The site on this DUF3024 domain-containing protein from Saccharospirillum posed a problem of mixed chemistry. Its strands and loops set hydrophobic side chains among arginines and exposed backbone groups, and a binder had to cover the former while accommodating the latter. Nothing here was measured: all structures and effects on binding are predictions.

Target sequence: MSASVENPVTLPEFVRRQAEHSLARFLEHRRRGIELTGQLYKTALVIQQTTPHPLTRETVTLPIALLNWHEDRWRLYFRGTRGRWLRVPDSPELSRPEPLLDAVYDDQLGIFWRQ

Starting binder, 83 residues: QRYAFLFDPRLSAREKAALLRRYFRVRLRRQIEQLQNMLRGASAANRRRYRRLRRLLKRALRAIEREERGDDGDDDDELDFDA

Predicted structure:
Amino acid sequence: MSASVENPVTLPEFVRRQAEHSLARFLEHRRRGIELTGQLYKTALVIQQTTPHPLTRETVTLPIALLNWHEDRWRLYFRGTRGRWLRVPDSPELSRPEPLLDAVYDDQLGIFWRQ
Amino acid sequence: QRYAFLFDPRLSAREKAALLRRYFRVRLRRQIEQLQNMLRGASAANRRRYRRLRRLLKRALRAIEREERGDDGDDDDELDFDA
């Protein structure tokens, strides 16, 4: 509802439903998924890493990846140091988000996870 | 953990952000060096893979450097998304 407020440039309903399901499965079926949260915001899936304090249970949450729906394709971005989203080199544009979510989790370049 | 300084109450938010920037770049450069070292003893298949990863990582680092300089007005490789 409120996600489609601005000049209805939002995800098509089918794409939104698929993205929500893909995100939920991604977060639930991975060993380190408990360190991650995700949300759908406008046309994007935003992935965040949560790090607990070793002693106090205080947590810090950092955005690490963004998948943006543009021209019927998902594009993958990583978080730059000035708060912008930077295009992942050589990352494909795909109609489905799952392979890009897998790429975030696998993190072959070491550009997503903050460890 | 490497990001334990995020919980240090003696550091301001500005100091934490600066450390995050420095630490992230240092780690990426170290990874590039590690990949270069691994090429020395690599099989043909692994050498191709390591060279590709090193090349892509250098491109990611250049993108970070462009962002830090502010040279990204018309660059399609960046997204200023408020999320």

The minibinder had three helices and a long acidic tail, and it served as the first baseline, the design against which a candidate was compared. A script chose the substitutions, all of them in the binder.

The first candidate carried R21→Q, E78→V, F81→I and D82→K, and their predicted effect on binding was to strengthen it. On helix 2, Q21 still lay against target T81 but no longer held a positive charge near target R82, plausibly relieving repulsion. In the tail, V78 gave up a salt bridge to target R84 and packed against that residue and L86. I81 kept target Y41 and L66, left K42 and A44, and gained a backbone hydrogen bond to W85. K82, like the aspartate before it, only grazed target Y41. No substitution could be credited alone, and all four entered the baseline.

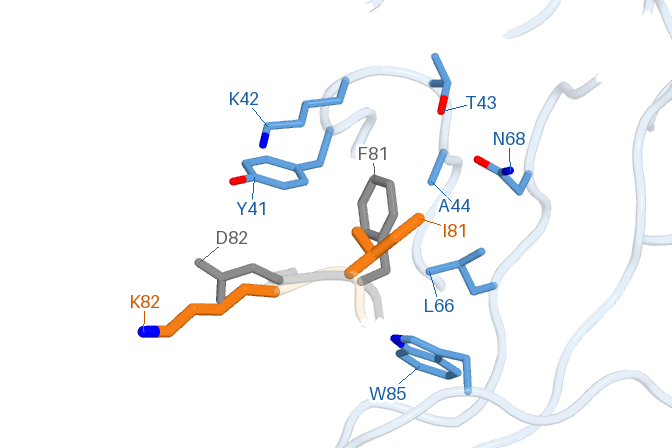
F81→I and D82→K near target Y41, L66 and W85, with old side chains gray, new ones orange and target residues blue. Here and below, any dashes link polar atoms that lie close in one sampled model; the text counts only contacts that most of the models share.

Against that baseline, A4→L, Q31→K and A83→V likely won on predicted binding. L4 on helix 1 reached target H53 and P54, where alanine had made no lasting contact, and V83 at the tail's tip moved from target Y41 to V46. On helix 2, K31 hydrogen-bonded to the backbone of target Q108 instead of L109, while resting against L109. The larger hydrophobic side chains may have helped by covering more surface. All three were carried forward.

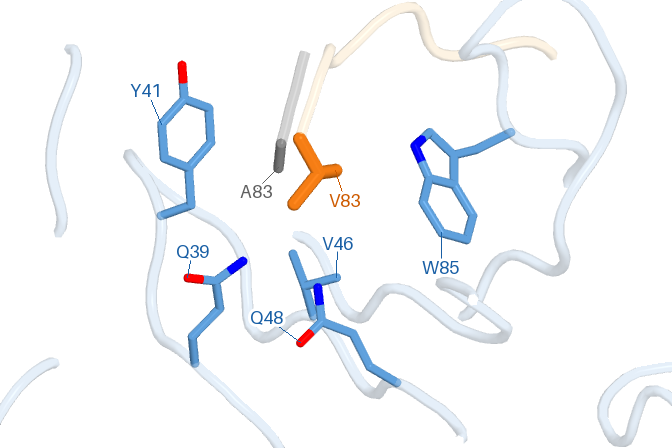
A83→V near target Y41, V46 and W85.

Bearing A17→D, E67→S and L79→I, the binder was predicted to bind with about the same strength. D17, where alanine had no steady partner, formed a salt bridge with target R79 and a hydrogen bond to the R82 backbone. On helix 3, S67 lost the glutamate's hydrogen bonds to target T81, its salt bridge with R82 and its packing, keeping only a backbone hydrogen bond to R82. I79 reproduced the leucine's contacts with target N68, Y77 and W85. Gains may have offset losses, or neither mattered much, and the baseline stood.

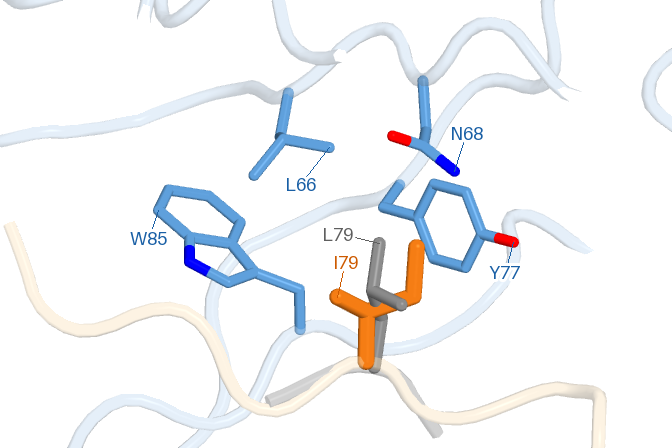
L79→I near target N68, Y77 and W85.

A note on R2→P, F7→V and D72→S: together they weakened predicted affinity and were not kept. The F7 ring on helix 1 had spread across target P52, H53, E58, T59 and V60, whereas the smaller valine reached only H53 and V60. In the tail, S72 lost the salt bridge to target R84. Either loss could have been responsible, while R2 had only brushed target Q115.

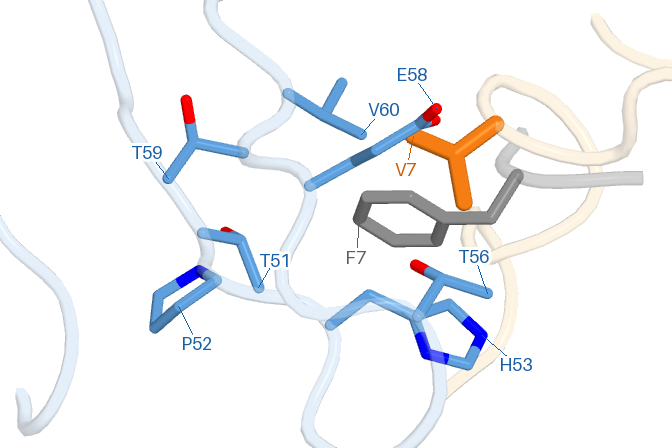
F7→V near target P52, H53, E58, T59 and V60.

Next came R2→L, R27→Y, R59→M and I81→V, which hurt modelled binding and were dropped. R27 on helix 2 had hydrogen-bonded to the backbone of target G110 and W113, an arrangement suited to arginine's long reach and multiple donors; tyrosine merely skimmed G110. M59 on helix 3 stayed against target P89 but lost the salt bridge to D90. V81 preserved the isoleucine's contacts and L2 made no steady ones, so the missing polar interactions seemed the likelier cause.

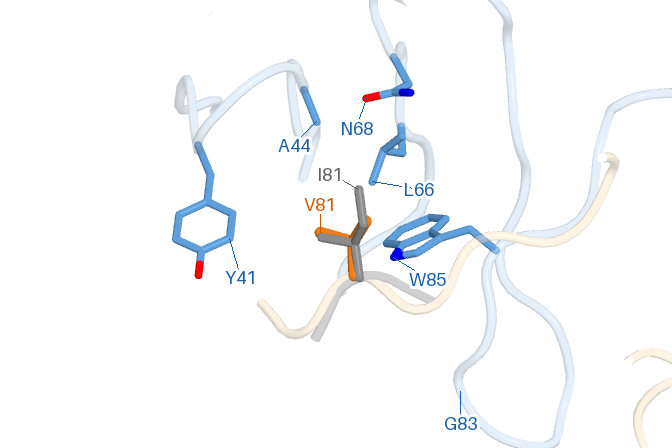
I81→V near target Y41, L66 and W85.

Placed in the baseline, K31→W, R59→Y and E68→Y seemed strongly unfavorable to predicted binding and were discarded. Large aromatics replaced charged residues that had sat by target Q108 and L109, by P89 and D90, and loosely by T81 and R82, respectively. Crowding was conceivable, but the binder could not be placed reliably, so no new contacts explained the result.

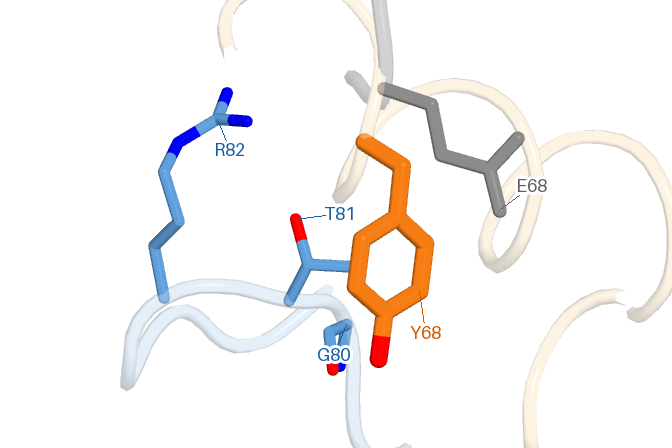
E68→Y near target G80, T81 and R82, with the variant overlaid on the baseline pose.

The computed effect of F24→A, L79→I and D80→E was to leave binding about as it was, so the baseline stayed. A24 on helix 2 gave up the ring's packing against target I111 and R114, suggesting that this contact was dispensable. I79 again stood in for leucine, and E80 leaned on target R84, which the shorter aspartate had scarcely reached.

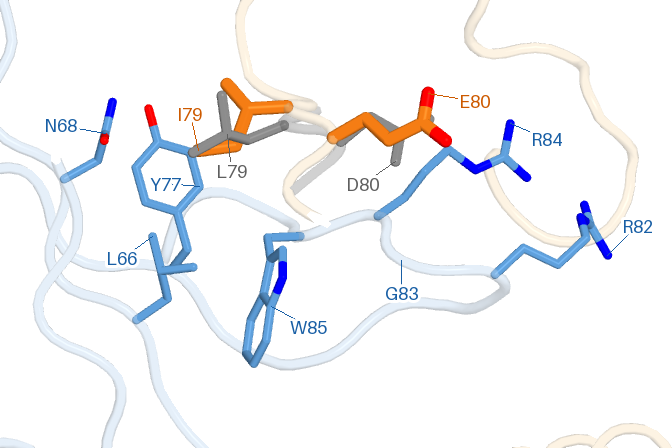
L79→I and D80→E near target N68, Y77, R84 and W85.

Against the baseline, F24→I, R27→N and L56→I likely lost on predicted binding and were set aside. I24 kept target I111 and exchanged R114 for W113. N27, much shorter than arginine, lost the hydrogen bonds to the backbone of target G110 and W113. On helix 3, I56 held target D90 and L109 but no longer met P89, perhaps because it branches closer to the backbone. Since alanine had been tolerated at 24, positions 27 and 56 were the stronger suspects.

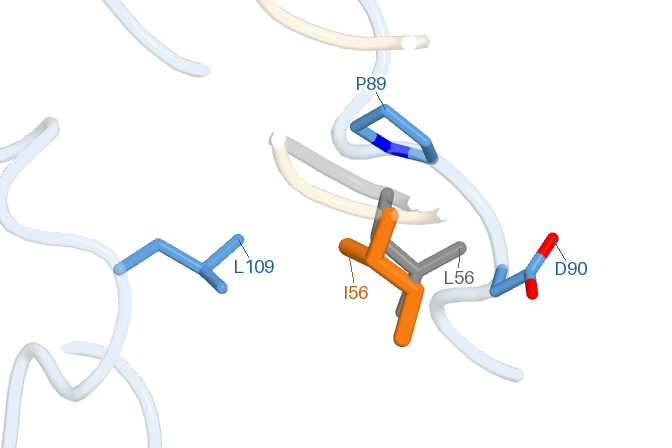
L56→I near target P89, D90 and L109.

With F7→L, D72→Q and D77→L, the binder was expected to bind less strongly, and the baseline was retained. The pose shifted. L7 contacted target H53 and P54 but left most of the surface the ring had covered, and Q72 touched target R84 without a salt bridge. Binder residue 77 traded backbone pairing with target R87 for pairing with W85, and packed against L66, N68 and Y77. Residue 79 had previously paired with W85, so the tail appeared to have slipped along the strand.

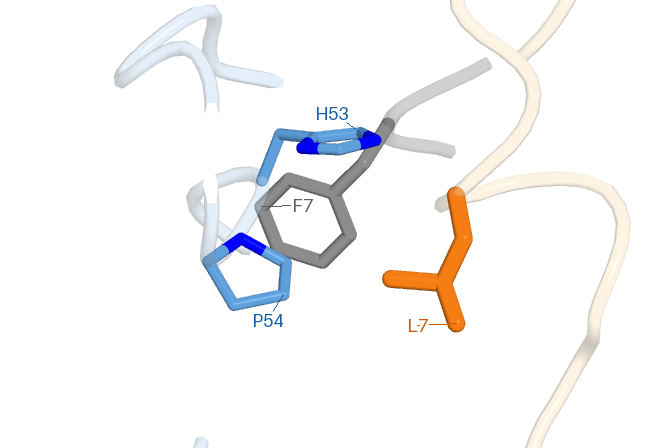
F7→L near target H53 and P54, with the old binder overlaid on the new pose.

As for A44→G, R59→Q, E67→S and K82→D, they left predicted affinity roughly unchanged and were not adopted. Binder position 44 had no steady contact before or after. Q59 kept target P89 but lost the D90 salt bridge, S67 only grazed the glutamate's former partners, and D82 lost the hydrogen bond to the target R82 backbone. These polar contacts apparently contributed little net binding, possibly because water competes for them. That also made R27→Y a better explanation than R59→M for the earlier decline.

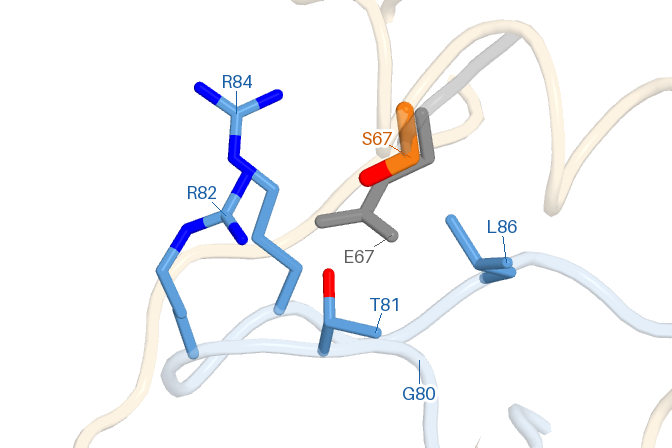
E67→S near target T81, R82, R84 and L86.

Another candidate combined L53→K, E67→S and E68→D, all on helix 3. They made no clear difference to modelled binding, and the baseline held. K53 packed against target L109 as leucine had, presumably through its aliphatic stem. S67 kept only a backbone hydrogen bond to target R82, while D68 gained a hydrogen bond to T81, which E68 had just brushed. The extensive contacts of E67 again looked expendable.

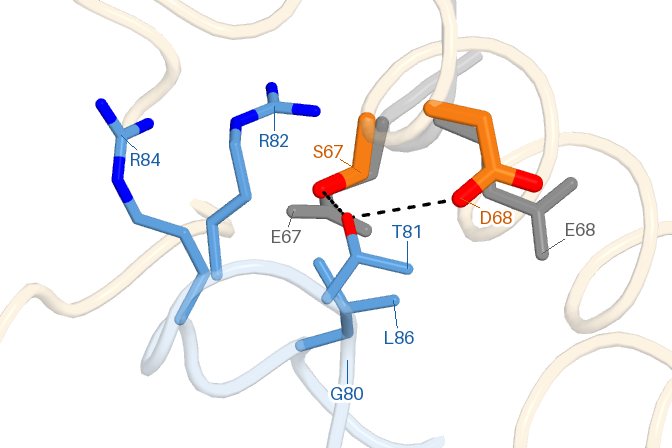
E67→S and E68→D near target T81, R82, R84 and L86.

In the baseline, F7→L, L56→H and I81→L appeared unfavorable to computed binding and were not kept. Of the ring's partners, L7 retained only target H53. H56 lost target P89, and L81 lost target L66 while keeping Y41 and the backbone hydrogen bond to W85. Each substitution shed packing, so the cost could have been shared.

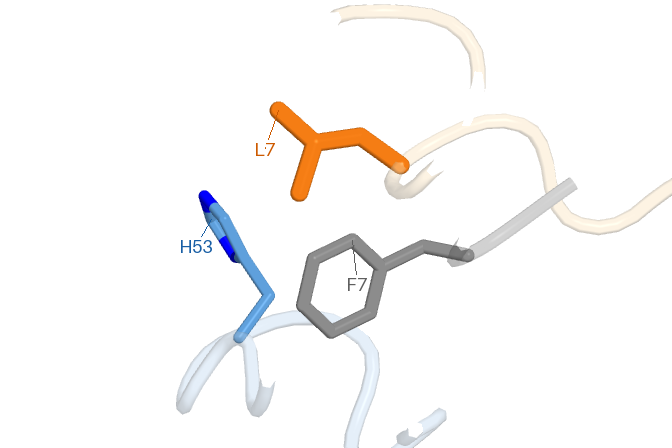
F7→L near target H53, with the old binder overlaid on the new pose.

What R2→K, F24→H, K31→R and L53→A did to predicted binding was leave it about level, with no change of baseline. H24 preserved the packing against target I111 and R114 and added a hydrogen bond to the I111 backbone. R31 kept target L109 but lost the hydrogen bond to Q108, A53 hardly reached L109, and K2 had no steady partner. These positions seemed fairly permissive.

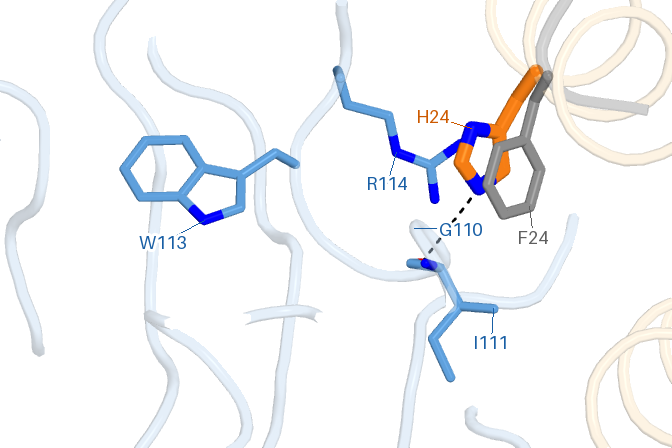
F24→H near target I111 and R114.

Against the baseline, R2→Q, E67→K, D77→N and K82→E likely lost heavily on predicted binding and were discarded. No trustworthy pose emerged, so any explanation was tentative. E67 had sat against target R82 and R84, and although serine was tolerated there, lysine could have been repelled. D77 had paired with target R87, and N77 removed another negative charge from that area. The other two positions had already accepted changes.

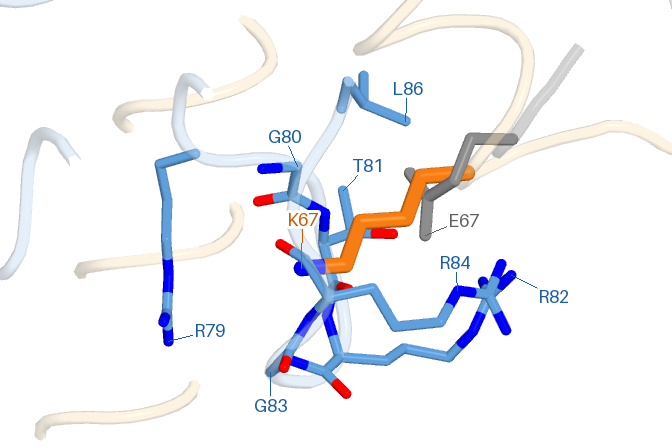
E67→K near target T81, R82 and R84, with the variant overlaid on the baseline pose.

Bearing R27→K, L56→A, L57→Y and L79→M, the binder was predicted to bind far less strongly, and the baseline stood. K27 hydrogen-bonded to the backbone of target G110 but not W113, so a positive charge alone did not reproduce arginine's contacts. A56 kept target L109 but lost P89 and D90. Y57 stayed on L109 and added a hydrogen bond to the target Q108 backbone, while M79 kept the leucine's contacts. Binder L20 and L28 also lost their packing against target L62 and I111, suggesting a wider loosening of helix 2.

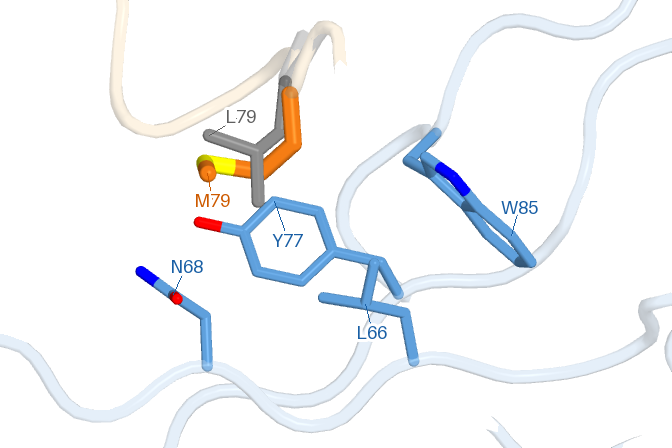
L79→M near target N68, Y77 and W85.

A note on Y3→P, A60→V and V83→S: they weakened computed affinity and were not kept. P3 lost the tyrosine's packing against target T51 and may have disturbed helix 1, while S83 lost target V46. On helix 3, V60 added target I111 to the alanine's partners, F78 and P89, but binder L28 lost I111 and binder I64 lost target L86. The extra bulk may have displaced its neighbors.

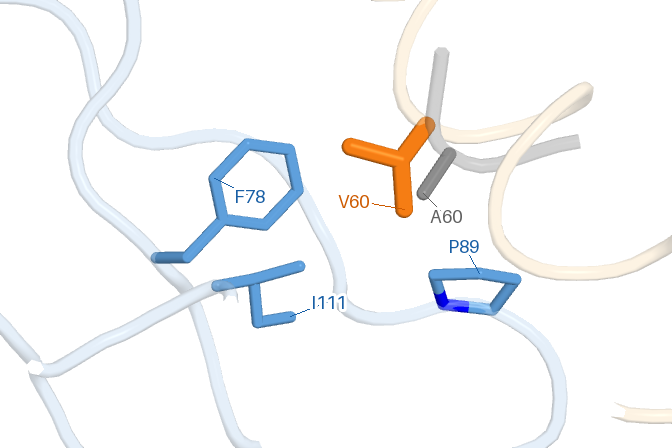
A60→V near target F78, P89 and I111.

The best design overall was therefore the second candidate, carrying R21→Q, E78→V, F81→I, D82→K, A4→L, Q31→K and A83→V. Its interface was modelled with confidence, and its predicted binding was far better than that of the starting binder.

Final sequence: QRYLFLFDPRLSAREKAALLQRYFRVRLRRKIEQLQNMLRGASAANRRRYRRLRRLLKRALRAIEREERGDDGDDDDVLDIKV

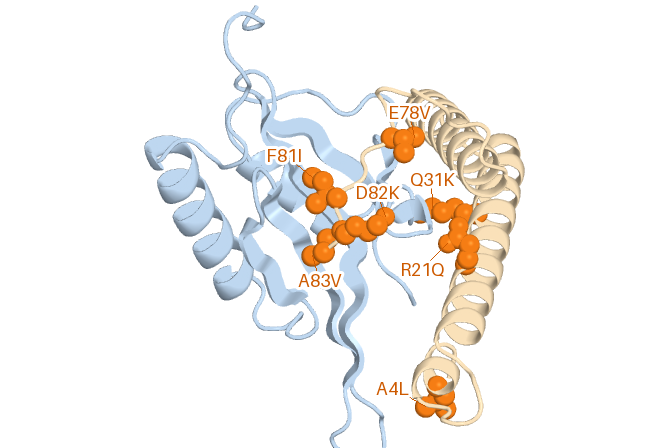
The whole final complex, with the target pale blue, the binder pale orange and side chains that differ from the start as orange spheres.

Although no substitution was tried alone, the predictions favored keeping three binder residues in particular: aromatic F7 across the target surface around H53 and V60, R27 donating hydrogen bonds to the backbone of target G110 and W113, and L56 spanning target P89 and L109. Every candidate that replaced one of them fared worse. The predictions also favored hydrophobic residues at binder positions 4, 78, 79, 81 and 83, with the tail's backbone paired to target W85 and R87. More tentatively, they favored Y3, a small residue at 60 and an acid at 72 facing target R84.

Binder positions 24, 53, 59, 67 and 82 accepted some changes at little predicted cost. The features to avoid, on this shared evidence, were positive charge at 21 or 67 beside the target's arginines, and large aromatics introduced together at 31, 59 and 68.